Designing a minibinder against a Psychroserpens glycosyl transferase

An arginine projected from a helix at the binding site of this target, a family 2 glycosyl transferase from Psychroserpens. Around it lay several lysines, a tyrosine and a strand with an exposed edge. All structures and binding effects described here were computed, and none was measured.

Target sequence: MRIGIIIIFHNDEKKINTNSFIKYCNKTERIEFCLVNNHSKDDTYFVLKEIKAQCNNVSVVNIKKFKADNQAIKAGARYMFNHTNFNHIGYISMSILNKTNGVLMTLLETINKNQNAIATYNAMVLSSREVKQTMFQKLFSVIDHLTQLNLENQYIESRLSGKY

Starting binder, 75 residues: MAKEIKYKLSEGLSEDDVDFDEIEVLEADGKVIYYFYFEEDGKYYYFSVTMDEEEADAEEAYEEYLEFRRRFLRR

The two are predicted to dock like this:
């Protein structure tokens, strides 16, 4: 079973802990990351490339013209479909995560601990659909799935520890 | 310095997944990827050309696409 995770970044250099991300990626065997730089004006792209340089399961996609989130997600998905067949491809929008004061590294830890539950739930959601689905229509929102699994508090609670 | 040429049939694509007005250009892993979208007989496709970043050339990628499209056009 292989899980792809697309993460959309735009001006998020201060939300990325490079060393923690590298450590996380190197211990996750079944997850491949597609980090999408959506035309950032800060050092986001540089930080993503540093992570890629230290991780075998990370790809970085650079978008040269700013796109809406759904378009950036599709760009990442197109890139991922060129490389490997995935059983599940989910996406994370940093703009949405930031609005909820979620912490990226805590969210990623939650995903790692709950990979099987996320995959099982996504398989159930896909099998329940009555209409033919394109590869883009099969993508899922990681945050929405974690909400349905009642796991959202695991990454929100970390931001309430007195550290942000 | 090899070029990689791919296309994907409508399986997994819909009208909403294509942009007929724009060539999409992505940079990834030291490569530049040019995507060209087209519709044929109610099916949606993309054709892509991947080039090394230092040798990327949009006009060359477009010429590869045009040659590919001539194969799809019946004489």

The starting binder's second strand paired with the target's strand through a backbone hydrogen bond from Glu27 to target Asn62. Its third strand faced the helix bearing the arginine, Arg78. Each candidate made two changes to the reference, the best binder so far, and was compared with it.

1. Ser14→Glu and Leu26→Glu gave a predicted loss. Ser14 had only grazed target Thr134, whereas Leu26, on the second strand, had rested against target Val61 and Ala75. The candidate could not be placed reliably on the target. A charge on that nonpolar patch was the likelier cause, though the changes were not separated.

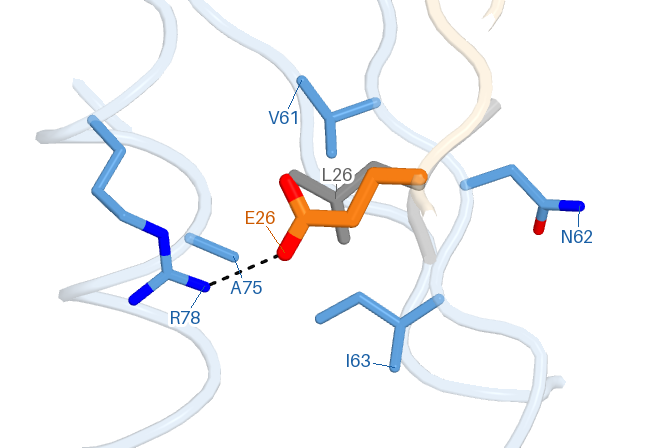
Leu26→Glu near target Val61, Ala75 and Arg78, with the old side chain gray, the new one orange and target residues blue. Only one of the repeated predictions is pictured each time, with dashes for its possible hydrogen bonds; a bond that most other predictions lack is treated as absent in the text.

2. For Lys8→Arg with Leu13→Met, the predicted effect was negative. Lys8, on the first strand, had touched target Met135, and Leu13, in a loop, target Phe136. Both changes were chemically mild, yet the binding arrangement became uncertain, and the contacts did not explain why.

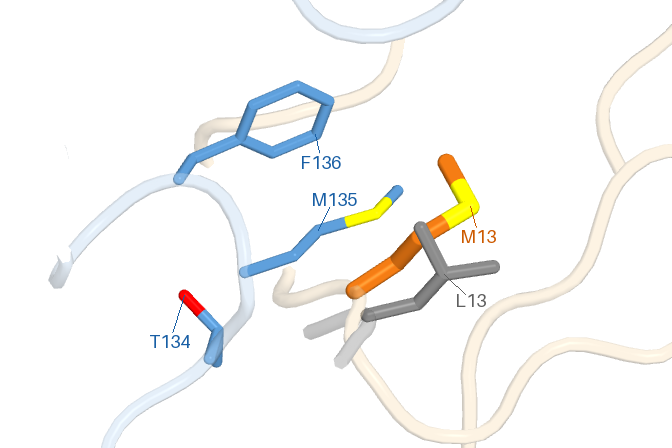
Leu13→Met beside target Thr134, Met135 and Phe136.

3. Glu24→Tyr and Asp29→Asn were predicted to destabilize the complex greatly. Glu24, on the second strand, had formed a salt bridge with target Arg78. Asp29, in the next loop, had formed one with target Lys52 and hydrogen-bonded to target Tyr79. No dependable complex emerged, perhaps because neutral side chains could not replace those charge pairs.

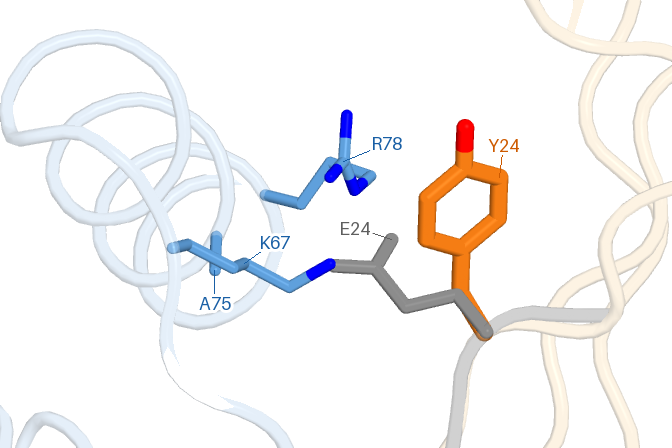
Leu26's strand neighbor at position 24, showing Glu24→Tyr overlaid on the earlier pose near target Lys67, Ala75 and Arg78.

4. Leu13→Val with Leu26→Pro brought a predicted loss, and the binder's position was left unresolved. Valine may have been too short to reach target Phe136. Proline, lacking a backbone NH, may have distorted the strand that paired with the target.

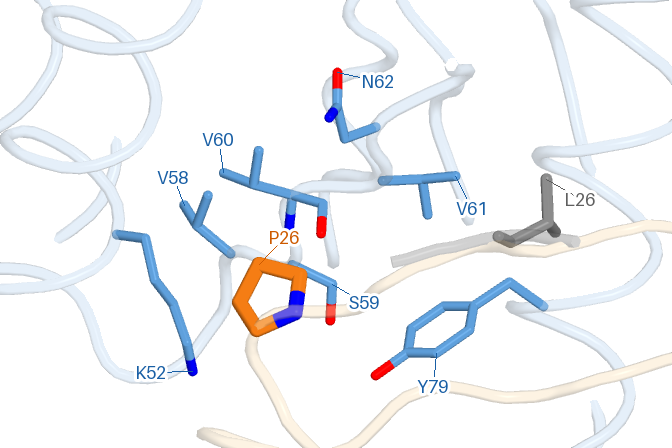
Leu26→Pro overlaid on the earlier pose, near target Val60, Val61, Asn62 and Tyr79.

5. The predicted effect of Glu24→Ile and Leu26→Arg was strongly negative. The pair removed the acid facing target Arg78 and put a positive charge where leucine had covered target Val61 and Ala75. No convincing fit was found, plausibly because this already basic surface repelled the more positive strand.

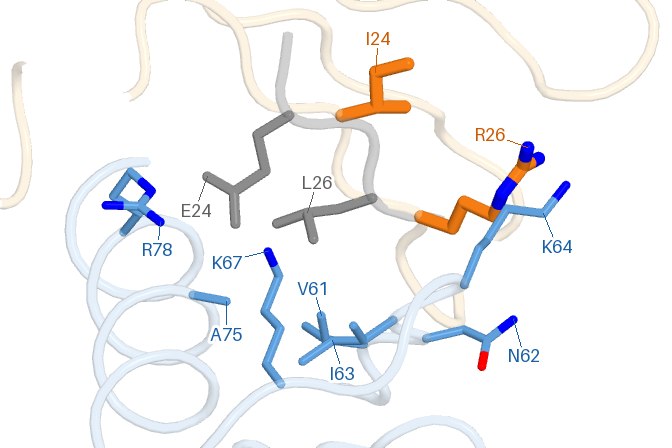
Leu26→Arg and Glu24→Ile overlaid on the earlier pose, near target Val61, Lys67, Ala75 and Arg78.

6. Asp17→Asn and Leu26→Gln produced a large predicted loss. Asp17, in a loop, had formed a salt bridge with target Lys74 and touched target Phe136. Asparagine gave up that charge, while glutamine offered a polar amide to the nonpolar patch. Either could have caused the uncertain placement that followed.

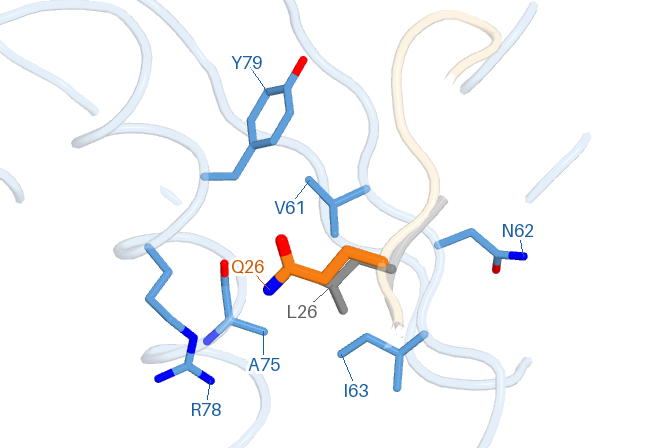
Leu26→Gln overlaid on the earlier pose, near target Val61, Ala75 and Tyr79.

7. Lys8→Ile and Tyr46→Leu produced a large predicted gain, and this candidate became the reference. Position 8 moved from target Met135 to lie against target Asn82. On the fourth strand, Leu46 traded tyrosine's hydrogen bond to Asn82 for contact with target Arg78. Binder Asp19 gained a backbone hydrogen bond to target Gln71 and took over the Lys74 salt bridge from binder Asp17, which now made a backbone hydrogen bond to Arg78. Binder Glu22 lost its salt bridge to target Lys65, and binder Tyr37 its hydrogen bond to Arg78. The aliphatic side chains may have seated the binder better against the helix, but neither could be credited alone.

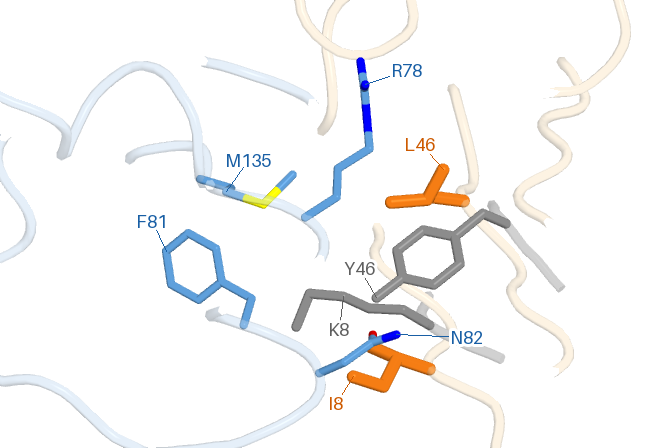
Lys8→Ile and Tyr46→Leu beside target Arg78, Phe81, Asn82 and Met135.

8. Asp29→Ser with Leu46→Asp was predicted to destabilize the complex markedly. Asp29 had by now only brushed target Lys52 and Val60, and serine made no lasting contact. Asp46 formed a salt bridge with target Arg78, but the binder shifted, parting its Ile8 from target Asn82 and breaking the backbone hydrogen bonds of its Asp17 and Asp19. Position 46 seemed better suited to lying along the arginine than to pairing with its charge.

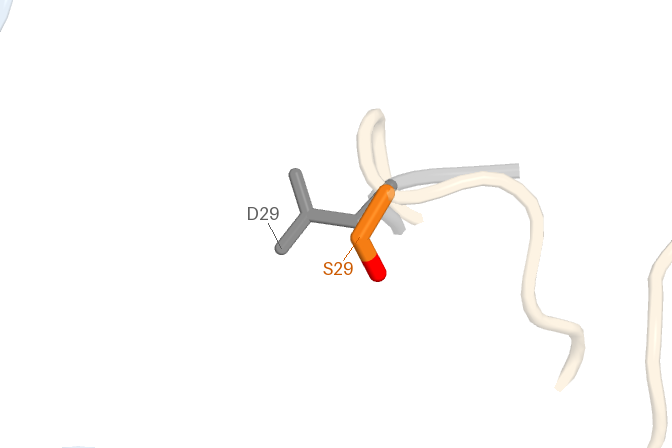
Asp29→Ser with the old binder overlaid on the new pose, and no target residue near enough to draw.

9. A large predicted loss followed Ile8→Asp and Ile33→Leu. Leu33, on the third strand, kept isoleucine's contact with target Tyr79, but Asp8 scarcely reached target Asn82. Salt bridges from binder Asp19 to target Arg78 and from binder Glu24 to target Lys67 also disappeared. The lost nonpolar contact at position 8 was the more evident suspect.

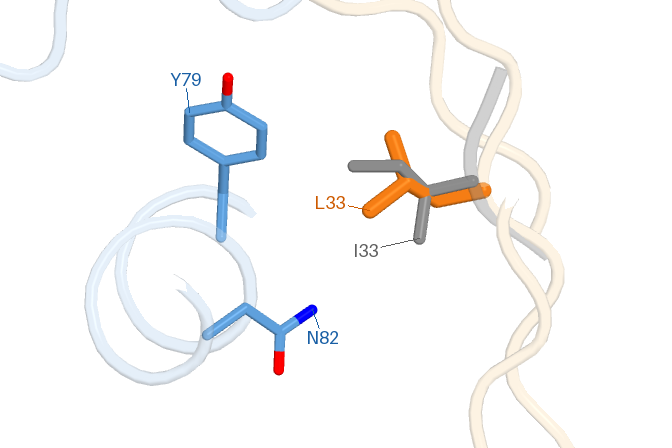
Ile33→Leu beside target Tyr79 and Asn82.

10. With Glu24→Val and Asp29→Gln, the predicted effect was strongly negative. Glu24 had touched target Ala75 and bridged target Lys67 and Arg78, while Asp29 had been marginal. The candidate found no reliable position, probably because valine could not pair with either charge.

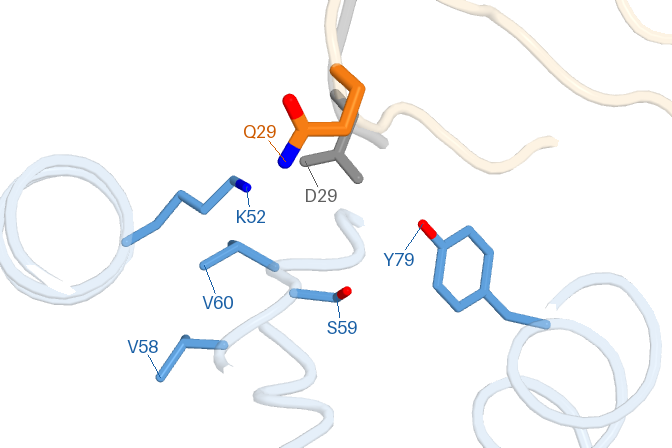
Asp29→Gln overlaid on the earlier pose, near target Lys52, Val60 and Tyr79.

11. Asp19→Ser and Leu26→Phe led to a large predicted loss, with no trustworthy complex. Asp19 had tied its loop to target Lys74 and Arg78 through salt bridges that serine could not make. Phenylalanine kept position 26 nonpolar but may have been too bulky beside target Val61 and Ala75.

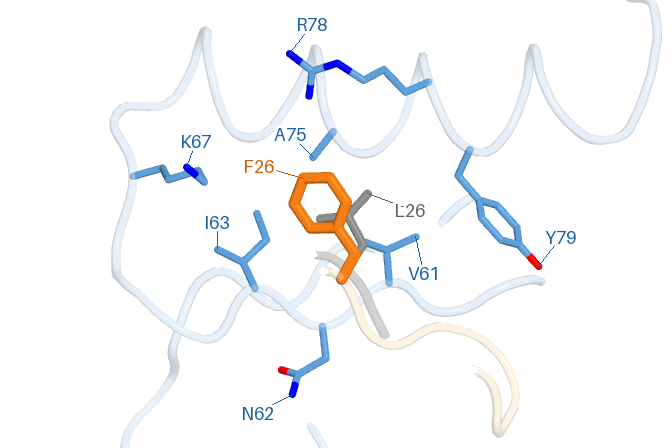
Leu26→Phe near target Val61, Ala75, Arg78 and Tyr79.

12. Glu24→Ala with Asp29→Trp was predicted to destabilize the complex severely, and the placement was again doubtful. Alanine removed the acid between target Lys67 and Arg78, and tryptophan brought a large ring near target Lys52. As in candidates 3 and 10, the loss of both acids prevented assigning the effect to one.

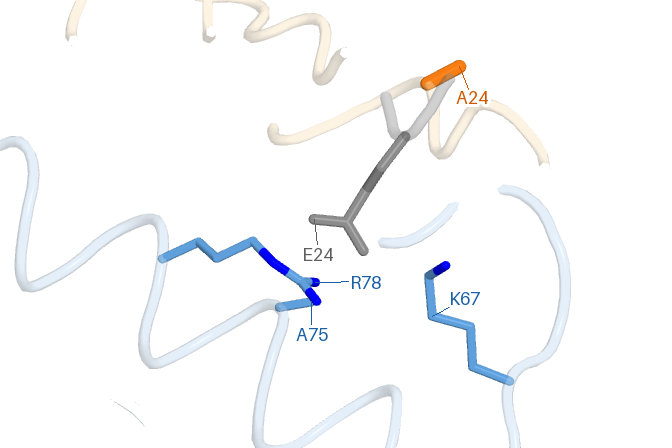
Glu24→Ala overlaid on the earlier pose, near target Lys67, Ala75 and Arg78.

13. Val18→Gln and Lys31→Glu were predicted to stabilize the complex, and both were carried forward. Val18, in a loop, had just skimmed target Arg78, and neither new side chain contacted the target consistently. Binder Leu13 regained target Phe136, while binder Asp17 lost its backbone hydrogen bond to Arg78 and binder Asp19 its salt bridge to target Lys74. These contacts did not explain the gain, though a more negative binder may have suited the basic site.

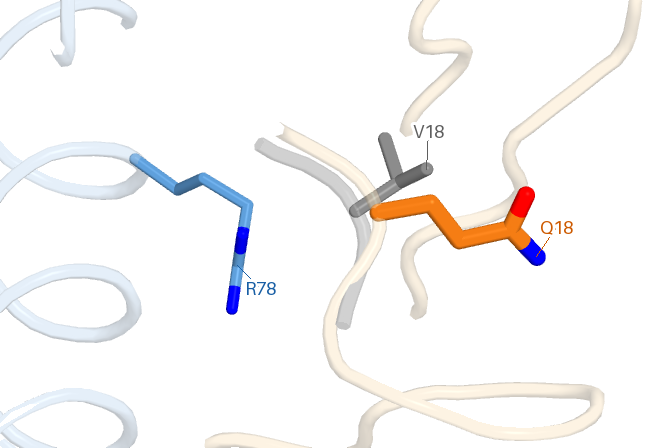
Val18→Gln near target Arg78.

14. Leu26→Val with Leu46→Tyr gave a large predicted loss. The shorter valine kept target Val61 but no longer reached target Ala75. Tyr46 touched target Arg78 and Met135 and hydrogen-bonded to target Asn82, but binder Asp19 let go of target Gln71 and Lys74, and binder Phe20 left Arg78. The larger ring may have displaced that loop.

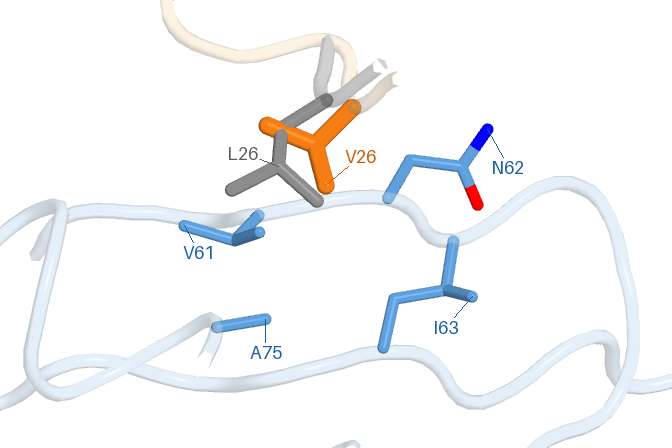
Leu26→Val beside target Val61, Asn62, Ile63 and Ala75.

15. The predicted effect of Asp19→Glu and Tyr35→Leu was sharply negative, and the binding arrangement could not be established. Glutamate kept the charge that had paired with target Arg78 but lengthened its reach. Tyr35, on the third strand, had lain against Arg78 and hydrogen-bonded to target Asn82 and the helix backbone, which leucine's side chain could not do.

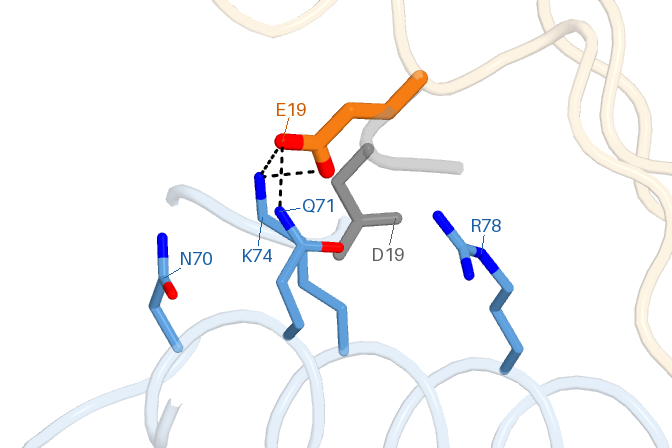
Asp19→Glu near target Asn70, Gln71, Lys74 and Arg78.

16. Glu24→Asp and Asp52→Pro brought a predicted gain and gave the next reference. The shorter acid left target Ala75 but kept its salt bridges to target Lys67 and Arg78, suggesting that charge mattered more than length. Binder position 52, on the fourth strand, had no stable target contact before or after. Binder Asp17 replaced Asp16 in a backbone hydrogen bond to target Lys74, binder Asp29 settled against target Lys52, and binder Tyr35 lost its hydrogen bond to the Arg78 backbone. The source of the gain remained unclear.

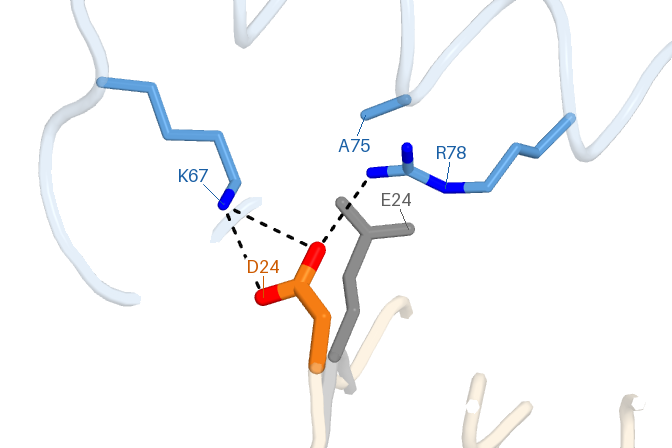
Glu24→Asp beside target Lys67, Ala75 and Arg78.

17. Leu26→Val and Leu46→Tyr, repeated on this reference, were predicted to destabilize the complex greatly. Leucine at position 26 had spanned target Val61, Ala75 and Tyr79, while valine reached only Val61. Tyr46 again hydrogen-bonded to target Asn82, but binder Asp17 lost its hold on target Lys74 and Thr134. The new hydrogen bond apparently could not repay these losses.

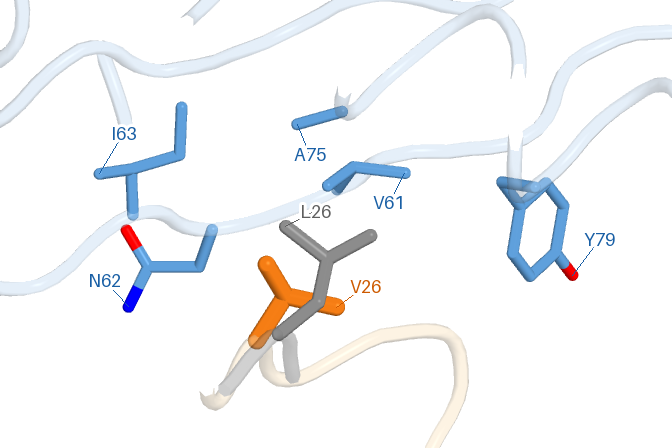
Leu26→Val beside target Val61, Ala75 and Tyr79.

18. Ala28→Ile with Tyr35→Thr resulted in a large predicted loss. Ala28, on the second strand, had fitted against target Val61 and Tyr79, where isoleucine may have been crowded. Threonine was probably too short to replace tyrosine against target Arg78. The modelled complex was too uncertain to distinguish these explanations.

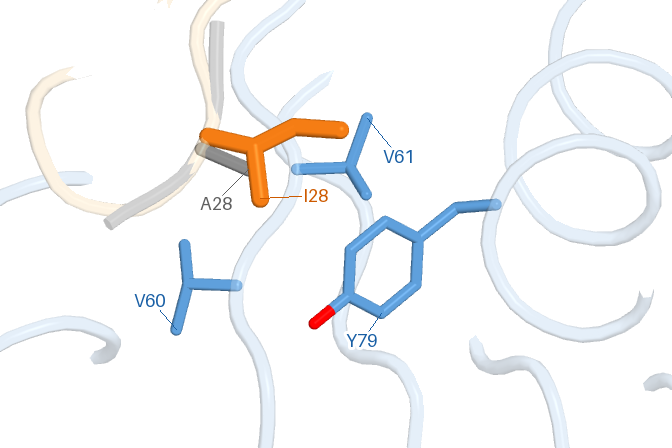
Ala28→Ile near target Val60, Val61 and Tyr79.

19. For Leu46→Tyr and Thr50→Glu, the predicted effect was strongly negative. Tyr46 touched target Arg78 and Met135 and hydrogen-bonded to target Asn82. Glu50, on the same strand, reached target His83, whereas threonine had made no regular contact. Binder Lys6 and Glu11 also gained polar contacts, but binder Ile8 left Asn82, Leu13 left Met135, and Asp17 lost its hydrogen bond to target Thr134. This loss came with Leu26 intact, strengthening the case against Tyr46 without isolating it.

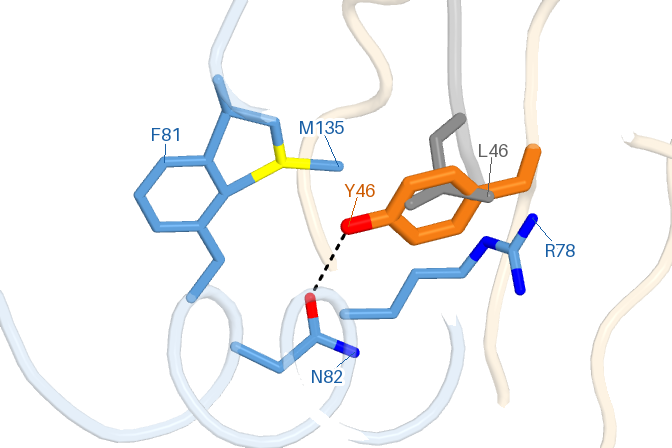
Leu46→Tyr beside target Arg78, Phe81, Asn82 and Met135.

Candidate 16 was the best design overall, with a confidently modelled interface and a large predicted gain over the start. It carried Lys8→Ile, Val18→Gln, Glu24→Asp, Lys31→Glu, Tyr46→Leu and Asp52→Pro.

Final binder: MAKEIKYILSEGLSEDDQDFDEIDVLEADGEVIYYFYFEEDGKYYLFSVTMPEEEADAEEAYEEYLEFRRRFLRR

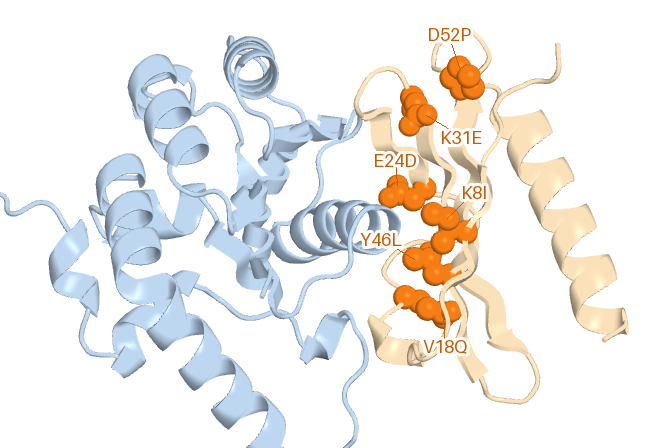
The final complex, with the target pale blue, the binder pale orange and side chains differing from the start as orange spheres.

Although changes were only tested in pairs, the predictions favored a binder that surrounded target Arg78 with two kinds of side chain. Acids at binder positions 19 and 24 met its charge, with Asp24 also pairing with target Lys67. Binder Phe20, Tyr35 and Leu46 lay against it, and Tyr37 supplied a hydrogen bond.

On the second strand, the predictions favored leucine at position 26 and a small alanine at 28, covering target Val61 and Tyr79, while binder Glu27 paired with target Asn62 and Lys64. At the margins, binder Ile8 met target Asn82, Leu13 and Asp17 held the target loop from Thr134 to Phe136, Asp29 paired with target Lys52, and Ile33 touched target Tyr79.

The predictions disfavored candidates that neutralized the interface acids, replaced Leu26 or Tyr35, or put aspartate or tyrosine at position 46. Added hydrogen bonds and salt bridges brought no predicted gain when they came at the expense of the first strand and neighboring loop's hold on the target.